# Interface variants of a nanobody against ThiS

The target is a bacterial ThiS, a small sulfur carrier protein of thiamine biosynthesis. The site comprises two strands near its N terminus and the loops around them.

Target sequence: MPTITVPLLLNGEKREIPAGTSIQGLLDMLRLPADRVAVECNRAIVRKEHWAETRIEAGWVLEIVTFVGGG

Starting nanobody (VHH): QVQLVESGGGVVQPGRSLRLSCAASGFVSSSDVDGWYRQAPGKQRELVAYIWLENSSTRYADSVKGRFTISRDNSKNTMYLQMNSLKPEDTAVYYCARIKLFPRARRYWGQGTQVTVSS

Structure prediction before any mutation:
Amino acid sequence: MPTITVPLLLNGEKREIPAGTSIQGLLDMLRLPADRVAVECNRAIVRKEHWAETRIEAGWVLEIVTFVGGG
Amino acid sequence: QVQLVESGGGVVQPGRSLRLSCAASGFVSSSDVDGWYRQAPGKQRELVAYIWLENSSTRYADSVKGRFTISRDNSKNTMYLQMNSLKPEDTAVYYCARIKLFPRARRYWGQGTQVTVSS
């Protein structure tokens, strides 16, 4: 196995993801559409233009909020 | 608040063993994770091993798997890293960390202990 996993909280639940995973990579793994989510990392919004360059570290707390389209 | 103190570092020849200890004080939760990081000169600090306090489940970096073993003595609030078959590439300052995931993300670091492996 080429990498260690890192522990984190995702929407209040314990998760482990491969070390070096970006926020964009996490959204891809979760199959979440980028145009319908907001990402908060350690209580700060991470703008979409920074998702691919932002590497998730052990102990981060991520909240991924899905927007609901109009009905 | 959590305080962490590493010990057990030193200078050893390749192929030898060392055991690092990390004594912790302060609040402990089953949702916590204890881990060892290391930082070689000119390199970024890297996660080497960690253990979930909830179920003692362990994870290792590929570079140390099979040679290093992380463990914990819950009664002493102390974590260990048994380092066997040491190589010059293992030379680094080793840091223990308590990673608290709940209710808010926090990481606590020890001050570090030097491990030097040289022939």

All structures and binding effects described here are computed, and none is measured. Residues are numbered sequentially along each chain, not by an antibody scheme, and belong to the nanobody unless assigned to the target. Each variant is built on and compared with the reference, the best design so far.

## The CDR1 and CDR3 loops

S31→D/R104→D places aspartates in CDR1 and CDR3. The starting design has no reliable pose, so the old residues' contacts are unknown. The variant ranks better and becomes the reference. D31 lies against target K14 and forms a salt bridge with it, while D104 pairs with target R43. Charge complementarity is a plausible cause, though neither mutation is tested alone.

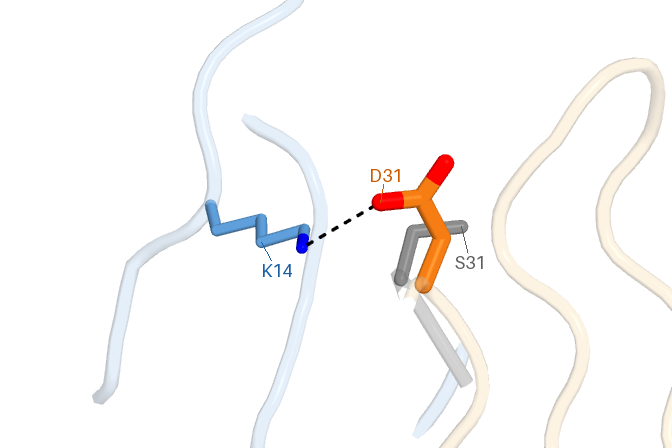
S31→D beside target K14, with the old side chain in gray, the new one in orange and the target in blue. Here and below, any dashes link polar atoms that lie close in one sampled model; a bond that most other predictions lack is treated as absent in the text.

## CDR2 and the target's strands

Y50→G/R107→S removes two large side chains. Y50 in CDR2 rests on target I4, T5, V6 and P7 and hydrogen bonds to target T5 and E16; R107 in CDR3 forms a salt bridge with target E57. Predicted affinity is far lower, and no dependable pose emerges. Losing either set of contacts could be responsible.

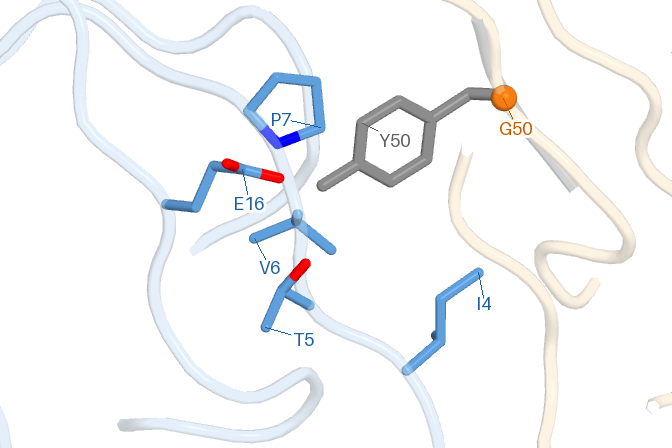
Y50→G laid onto the reference pose, with target I4 to P7 and E16.

Y50→H changes only the tyrosine lying along that strand. The predicted loss is large, and the nanobody cannot be placed with confidence. Histidine is aromatic and can hydrogen bond, so tyrosine's particular size and hydroxyl position probably matter.

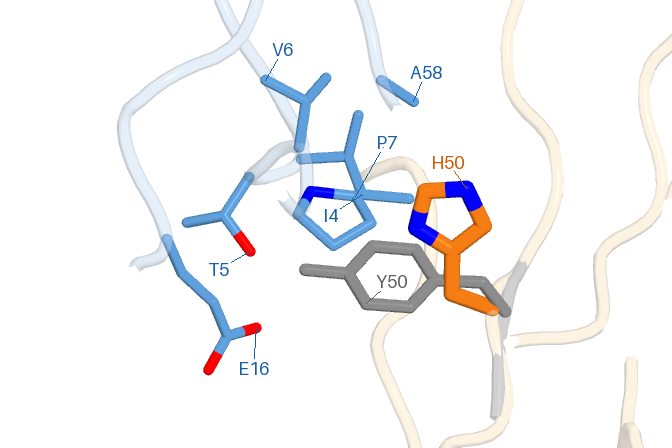
Y50→H on the reference pose, near target I4 to P7, E16 and A58.

Y50→R exchanges the same ring for a long, positive side chain. It ranks far worse, with no settled pose. Arginine could in principle pair with target E16, but apparently cannot replace the ring's fit against a largely nonpolar strand.

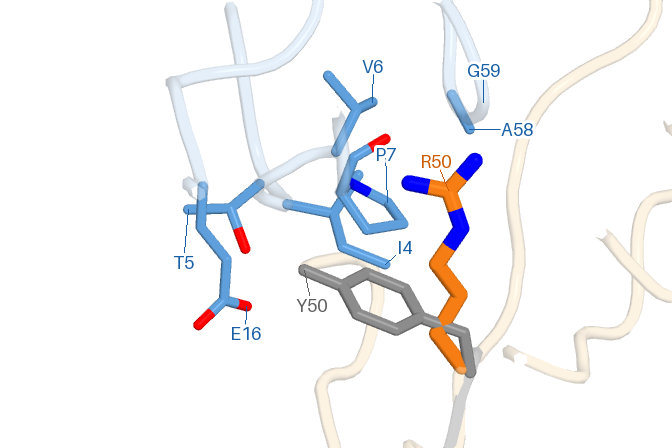
Y50→R on the reference pose, near target I4 to P7, E16, A58 and G59.

D31→Y/V33→I/Y50→R combines that mutation with two in CDR1, where D31 pairs with target K14 and V33 touches target P7. The combination is expected to hurt greatly, and its pose is uncertain. Because Y50→R alone causes a large predicted loss, little can be inferred about the other two.

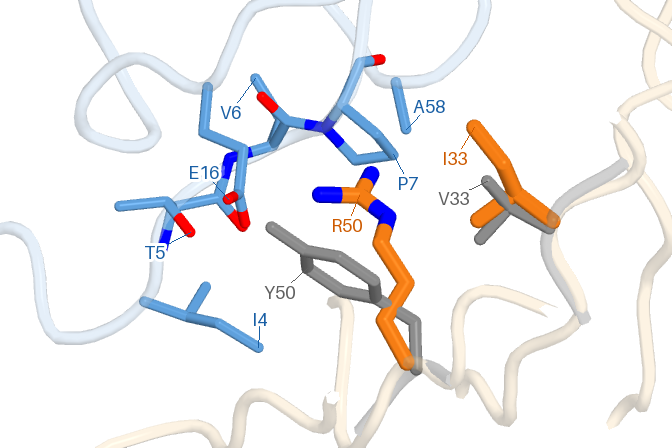
Y50→R and V33→I on the reference pose, with target I4 to P7 and E16.

Y50→M/W52→D replaces both the tyrosine and W52, which lies against target P7, K14 and E16. This variant ranks far worse and lacks a reliable pose. Two broad rings are gone, and the new aspartate may also repel target E16.

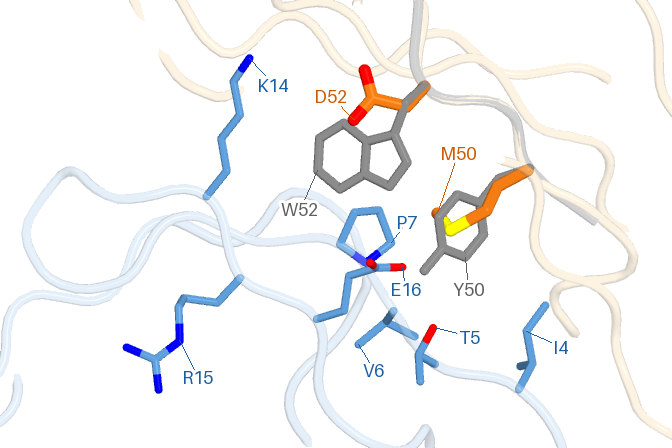
Y50→M/W52→D on the reference pose, with target I4 to P7 and K14 to E16.

V33→I/W52→V/R107→N keeps Y50 but alters two other residues touching target P7, along with the partner of target E57. A large predicted loss follows, with no clear placement. Valine covers much less surface than tryptophan, although the other mutations may contribute.

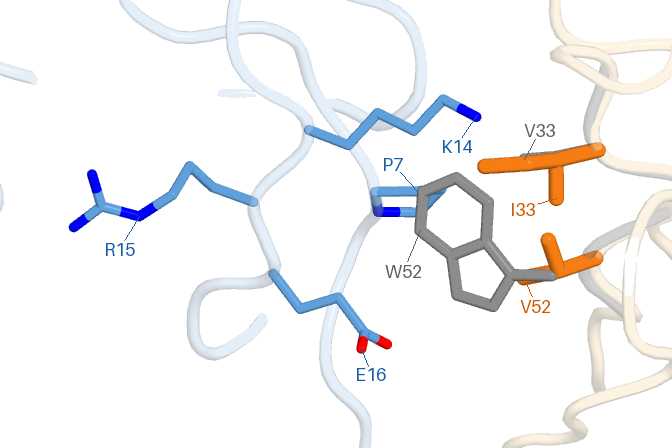
W52→V and V33→I on the reference pose, with target P7 and K14 to E16.

R59→N shortens a CDR2 residue that leans on target E16 and forms a salt bridge with it. Predicted affinity is lower. N59 hydrogen bonds to target T5, and W52 gains a hydrogen bond to target E16, but here these seem not to compensate for the arginine.

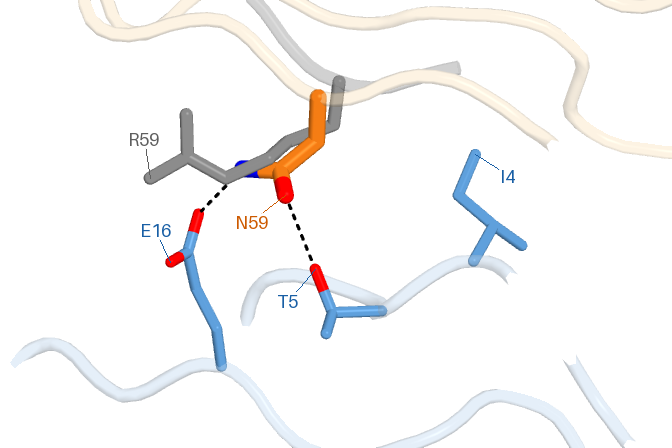
R59→N with target I4, T5 and E16.

V33→M/R59→H/F102→W alters a residue in each CDR; these contact target P7, E16 and L9, respectively. The variant ranks far worse, leaving the pose unresolved. Crowding by the larger side chains at 33 and 102 may add to the loss of the salt bridge.

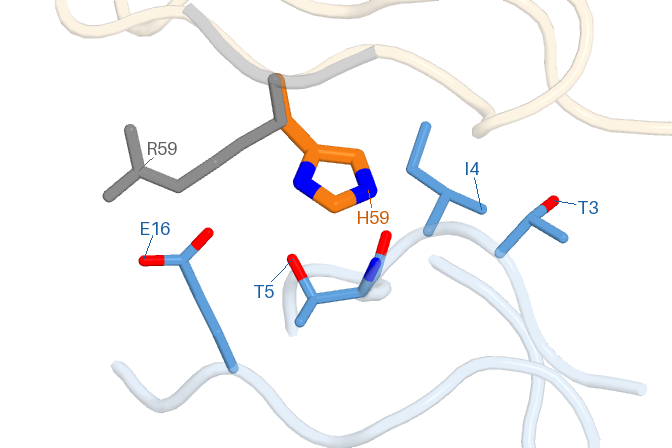
R59→H on the reference pose, with target T3 to T5 and E16.

D31→E/E54→N changes both acids that form salt bridges with target K14. Together the mutations are expected to hurt badly, and no trustworthy pose remains. Asparagine removes one charge, while the longer glutamate may misplace the other.

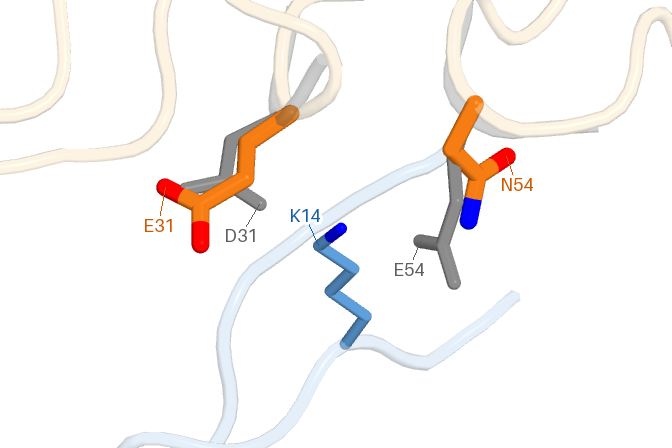
D31→E/E54→N on the reference pose, beside target K14.

E54→H replaces only the CDR2 partner of target K14. Predicted affinity is much lower and the placement is uncertain. This suggests that D31 alone is not enough at this lysine.

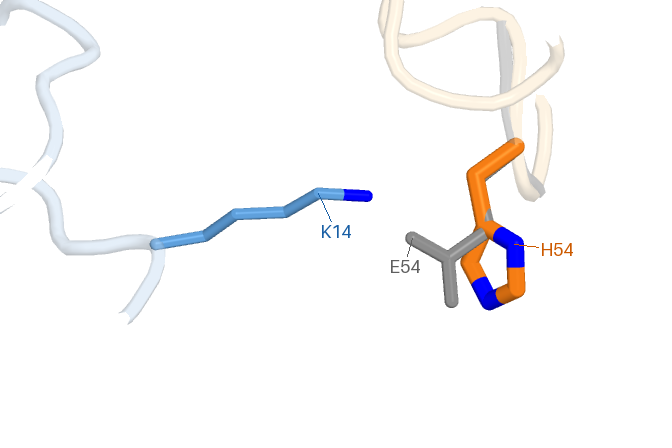
E54→H on the reference pose, beside target K14.

## CDR3 and the rest of the binding face

L101→F/F102→I/D104→P reshapes CDR3, where L101 touches target L8, L9 and G59, F102 touches target L9, and D104 pairs with target R43. The result is a predicted gain, and all three mutations enter the reference. F101 keeps the leucine's contacts and adds target P7 and V61, whereas I102 and P104 make no lasting contact. The ring may fill this hydrophobic patch better, but its effect is not isolated.

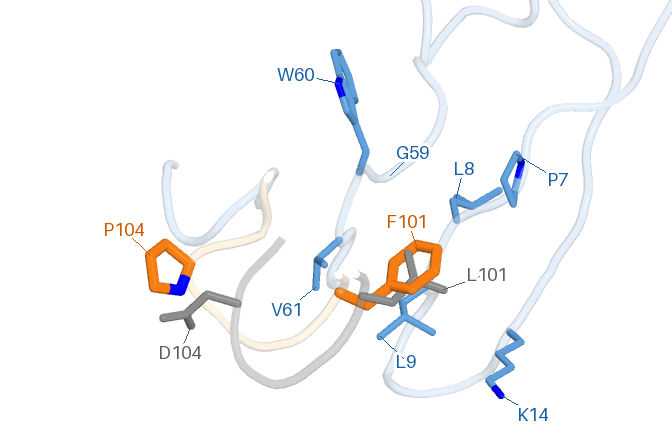
L101→F and D104→P with target P7 to L9, K14 and G59 to V61.

P104→R puts the starting arginine back in place of a proline with no stable target contact. It is expected to help and is carried forward. R104 lies against target R43 despite their like charges, and A105 gains contact with target N42. Added packing or a freer backbone may outweigh the repulsion.

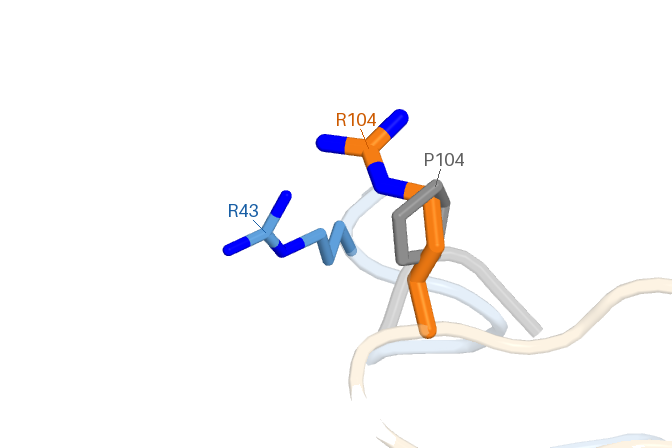
P104→R beside target R43.

R59→N, made on this reference, again removes the arginine paired with target E16. Predicted affinity is essentially unchanged, and the reference keeps R59. N59 hydrogen bonds to target T5, while W52 loses its packing against target E16. The contacts do not explain why the mutation is now tolerated.

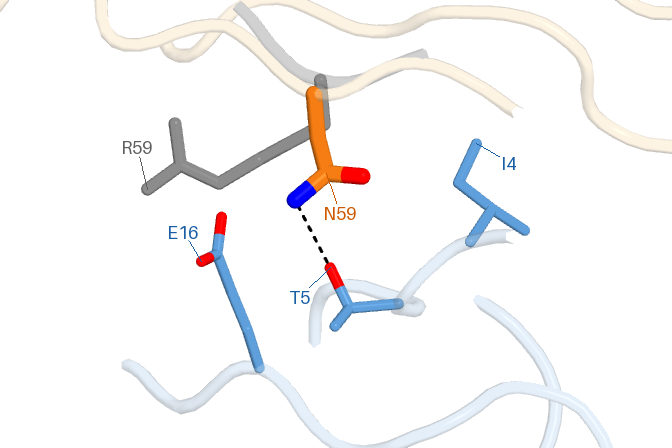
R59→N near target I4, T5 and E16.

I99→V/F101→M trims I99, which touches target A58 and G59, and replaces the ring on the hydrophobic patch. The variant ranks far worse. V99 loses target A58 and M101 loses target P7; elsewhere, A61 parts from target I4 and A105 from target N42. Less bulk in CDR3 appears to loosen the wider interface.

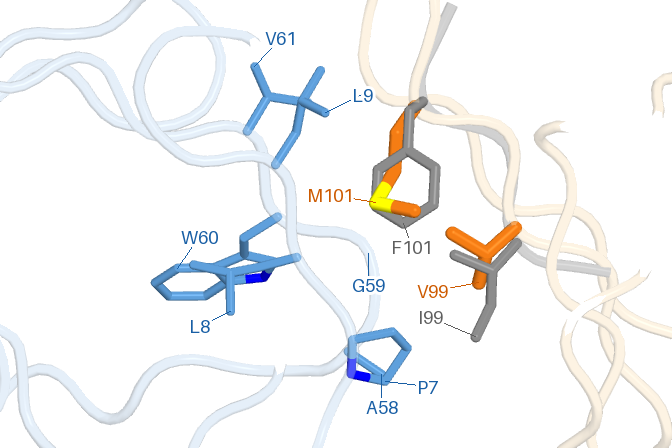
I99→V/F101→M with target P7 to L9 and A58 to V61.

Y50→D/R104→W/R107→M replaces the tyrosine on the target's strand and the arginines at target R43 and E57. The predicted loss is large, with no reliable pose. Aspartate lacks the ring and may repel target E16, though the three effects cannot be separated.

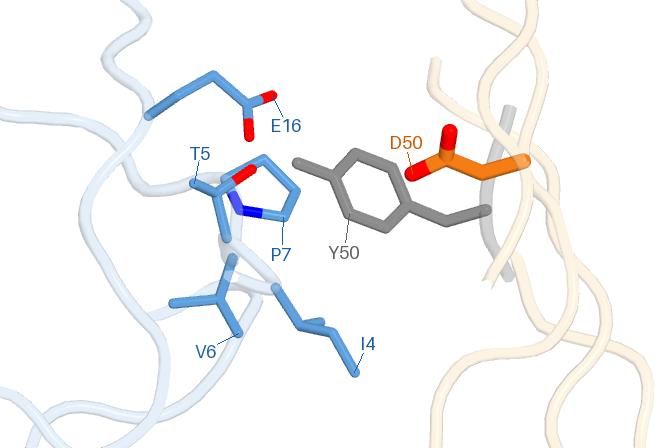
Y50→D on the reference pose, with target I4 to P7 and E16.

S30→Y/W52→T enlarges a CDR1 serine that only grazes target K14 and shrinks the tryptophan, which covers target P7, K14 and E16 and hydrogen bonds to the last. Predicted affinity is far lower, and the pose is undefined. Loss of the indole ring would fit the other W52 variants, but the added tyrosine could also interfere.

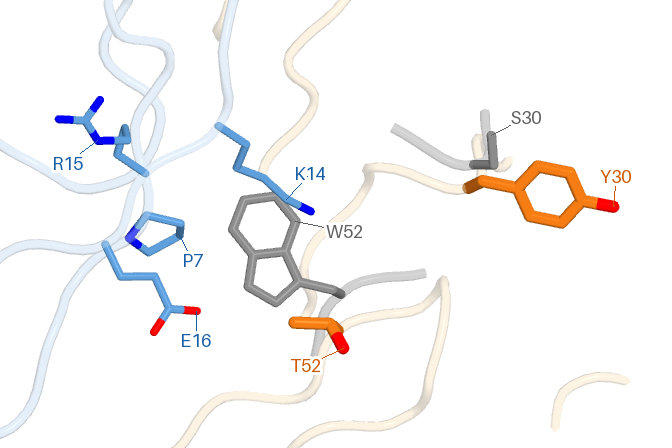
S30→Y/W52→T on the reference pose, with target P7 and K14 to E16.

## The whole interface

The best design is the reference established by P104→R, which differs from the start by S31→D/L101→F/F102→I. It ranks far better than the start, and its interface is predicted with moderate confidence.

Final nanobody: QVQLVESGGGVVQPGRSLRLSCAASGFVSSDDVDGWYRQAPGKQRELVAYIWLENSSTRYADSVKGRFTISRDNSKNTMYLQMNSLKPEDTAVYYCARIKFIPRARRYWGQGTQVTVSS

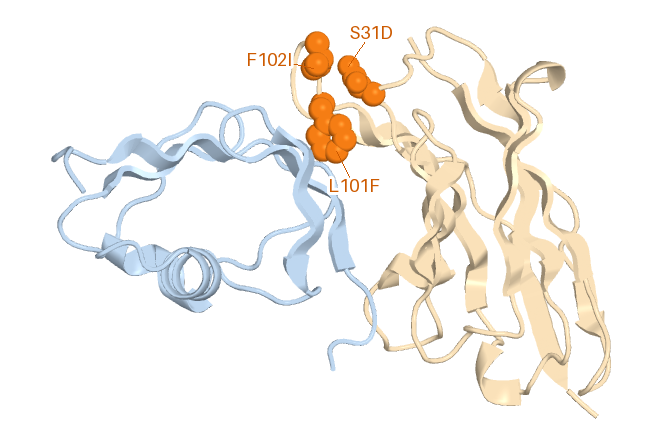
The final complex, with the target in pale blue, the nanobody in pale orange and side chains that differ from the start as orange spheres.

The predictions favor aromatic side chains around target P7: tyrosine at 50, tryptophan at 52 and phenylalanine at 101, supported by V33 and by I99 against the target's A58 and G59. Evidence is firmest for Y50, since the others change only in combination. Framework residues L47 and A61 touch target I4, and D62 forms a backbone hydrogen bond with target T3, but these positions are untested.

Around this core, the predictions favor the acids D31 and E54 at target K14, and the best design retains R107 opposite target E57. The advantage of R59 at target E16 depends on the surrounding sequence. At 104, arginine ranks better than proline even beside target R43, so charge alone is an incomplete guide. The changes to avoid, by these predictions, are replacing the CDR2 rings, removing acidic partners of target K14, and reducing the hydrophobic bulk at 99 and 101 together.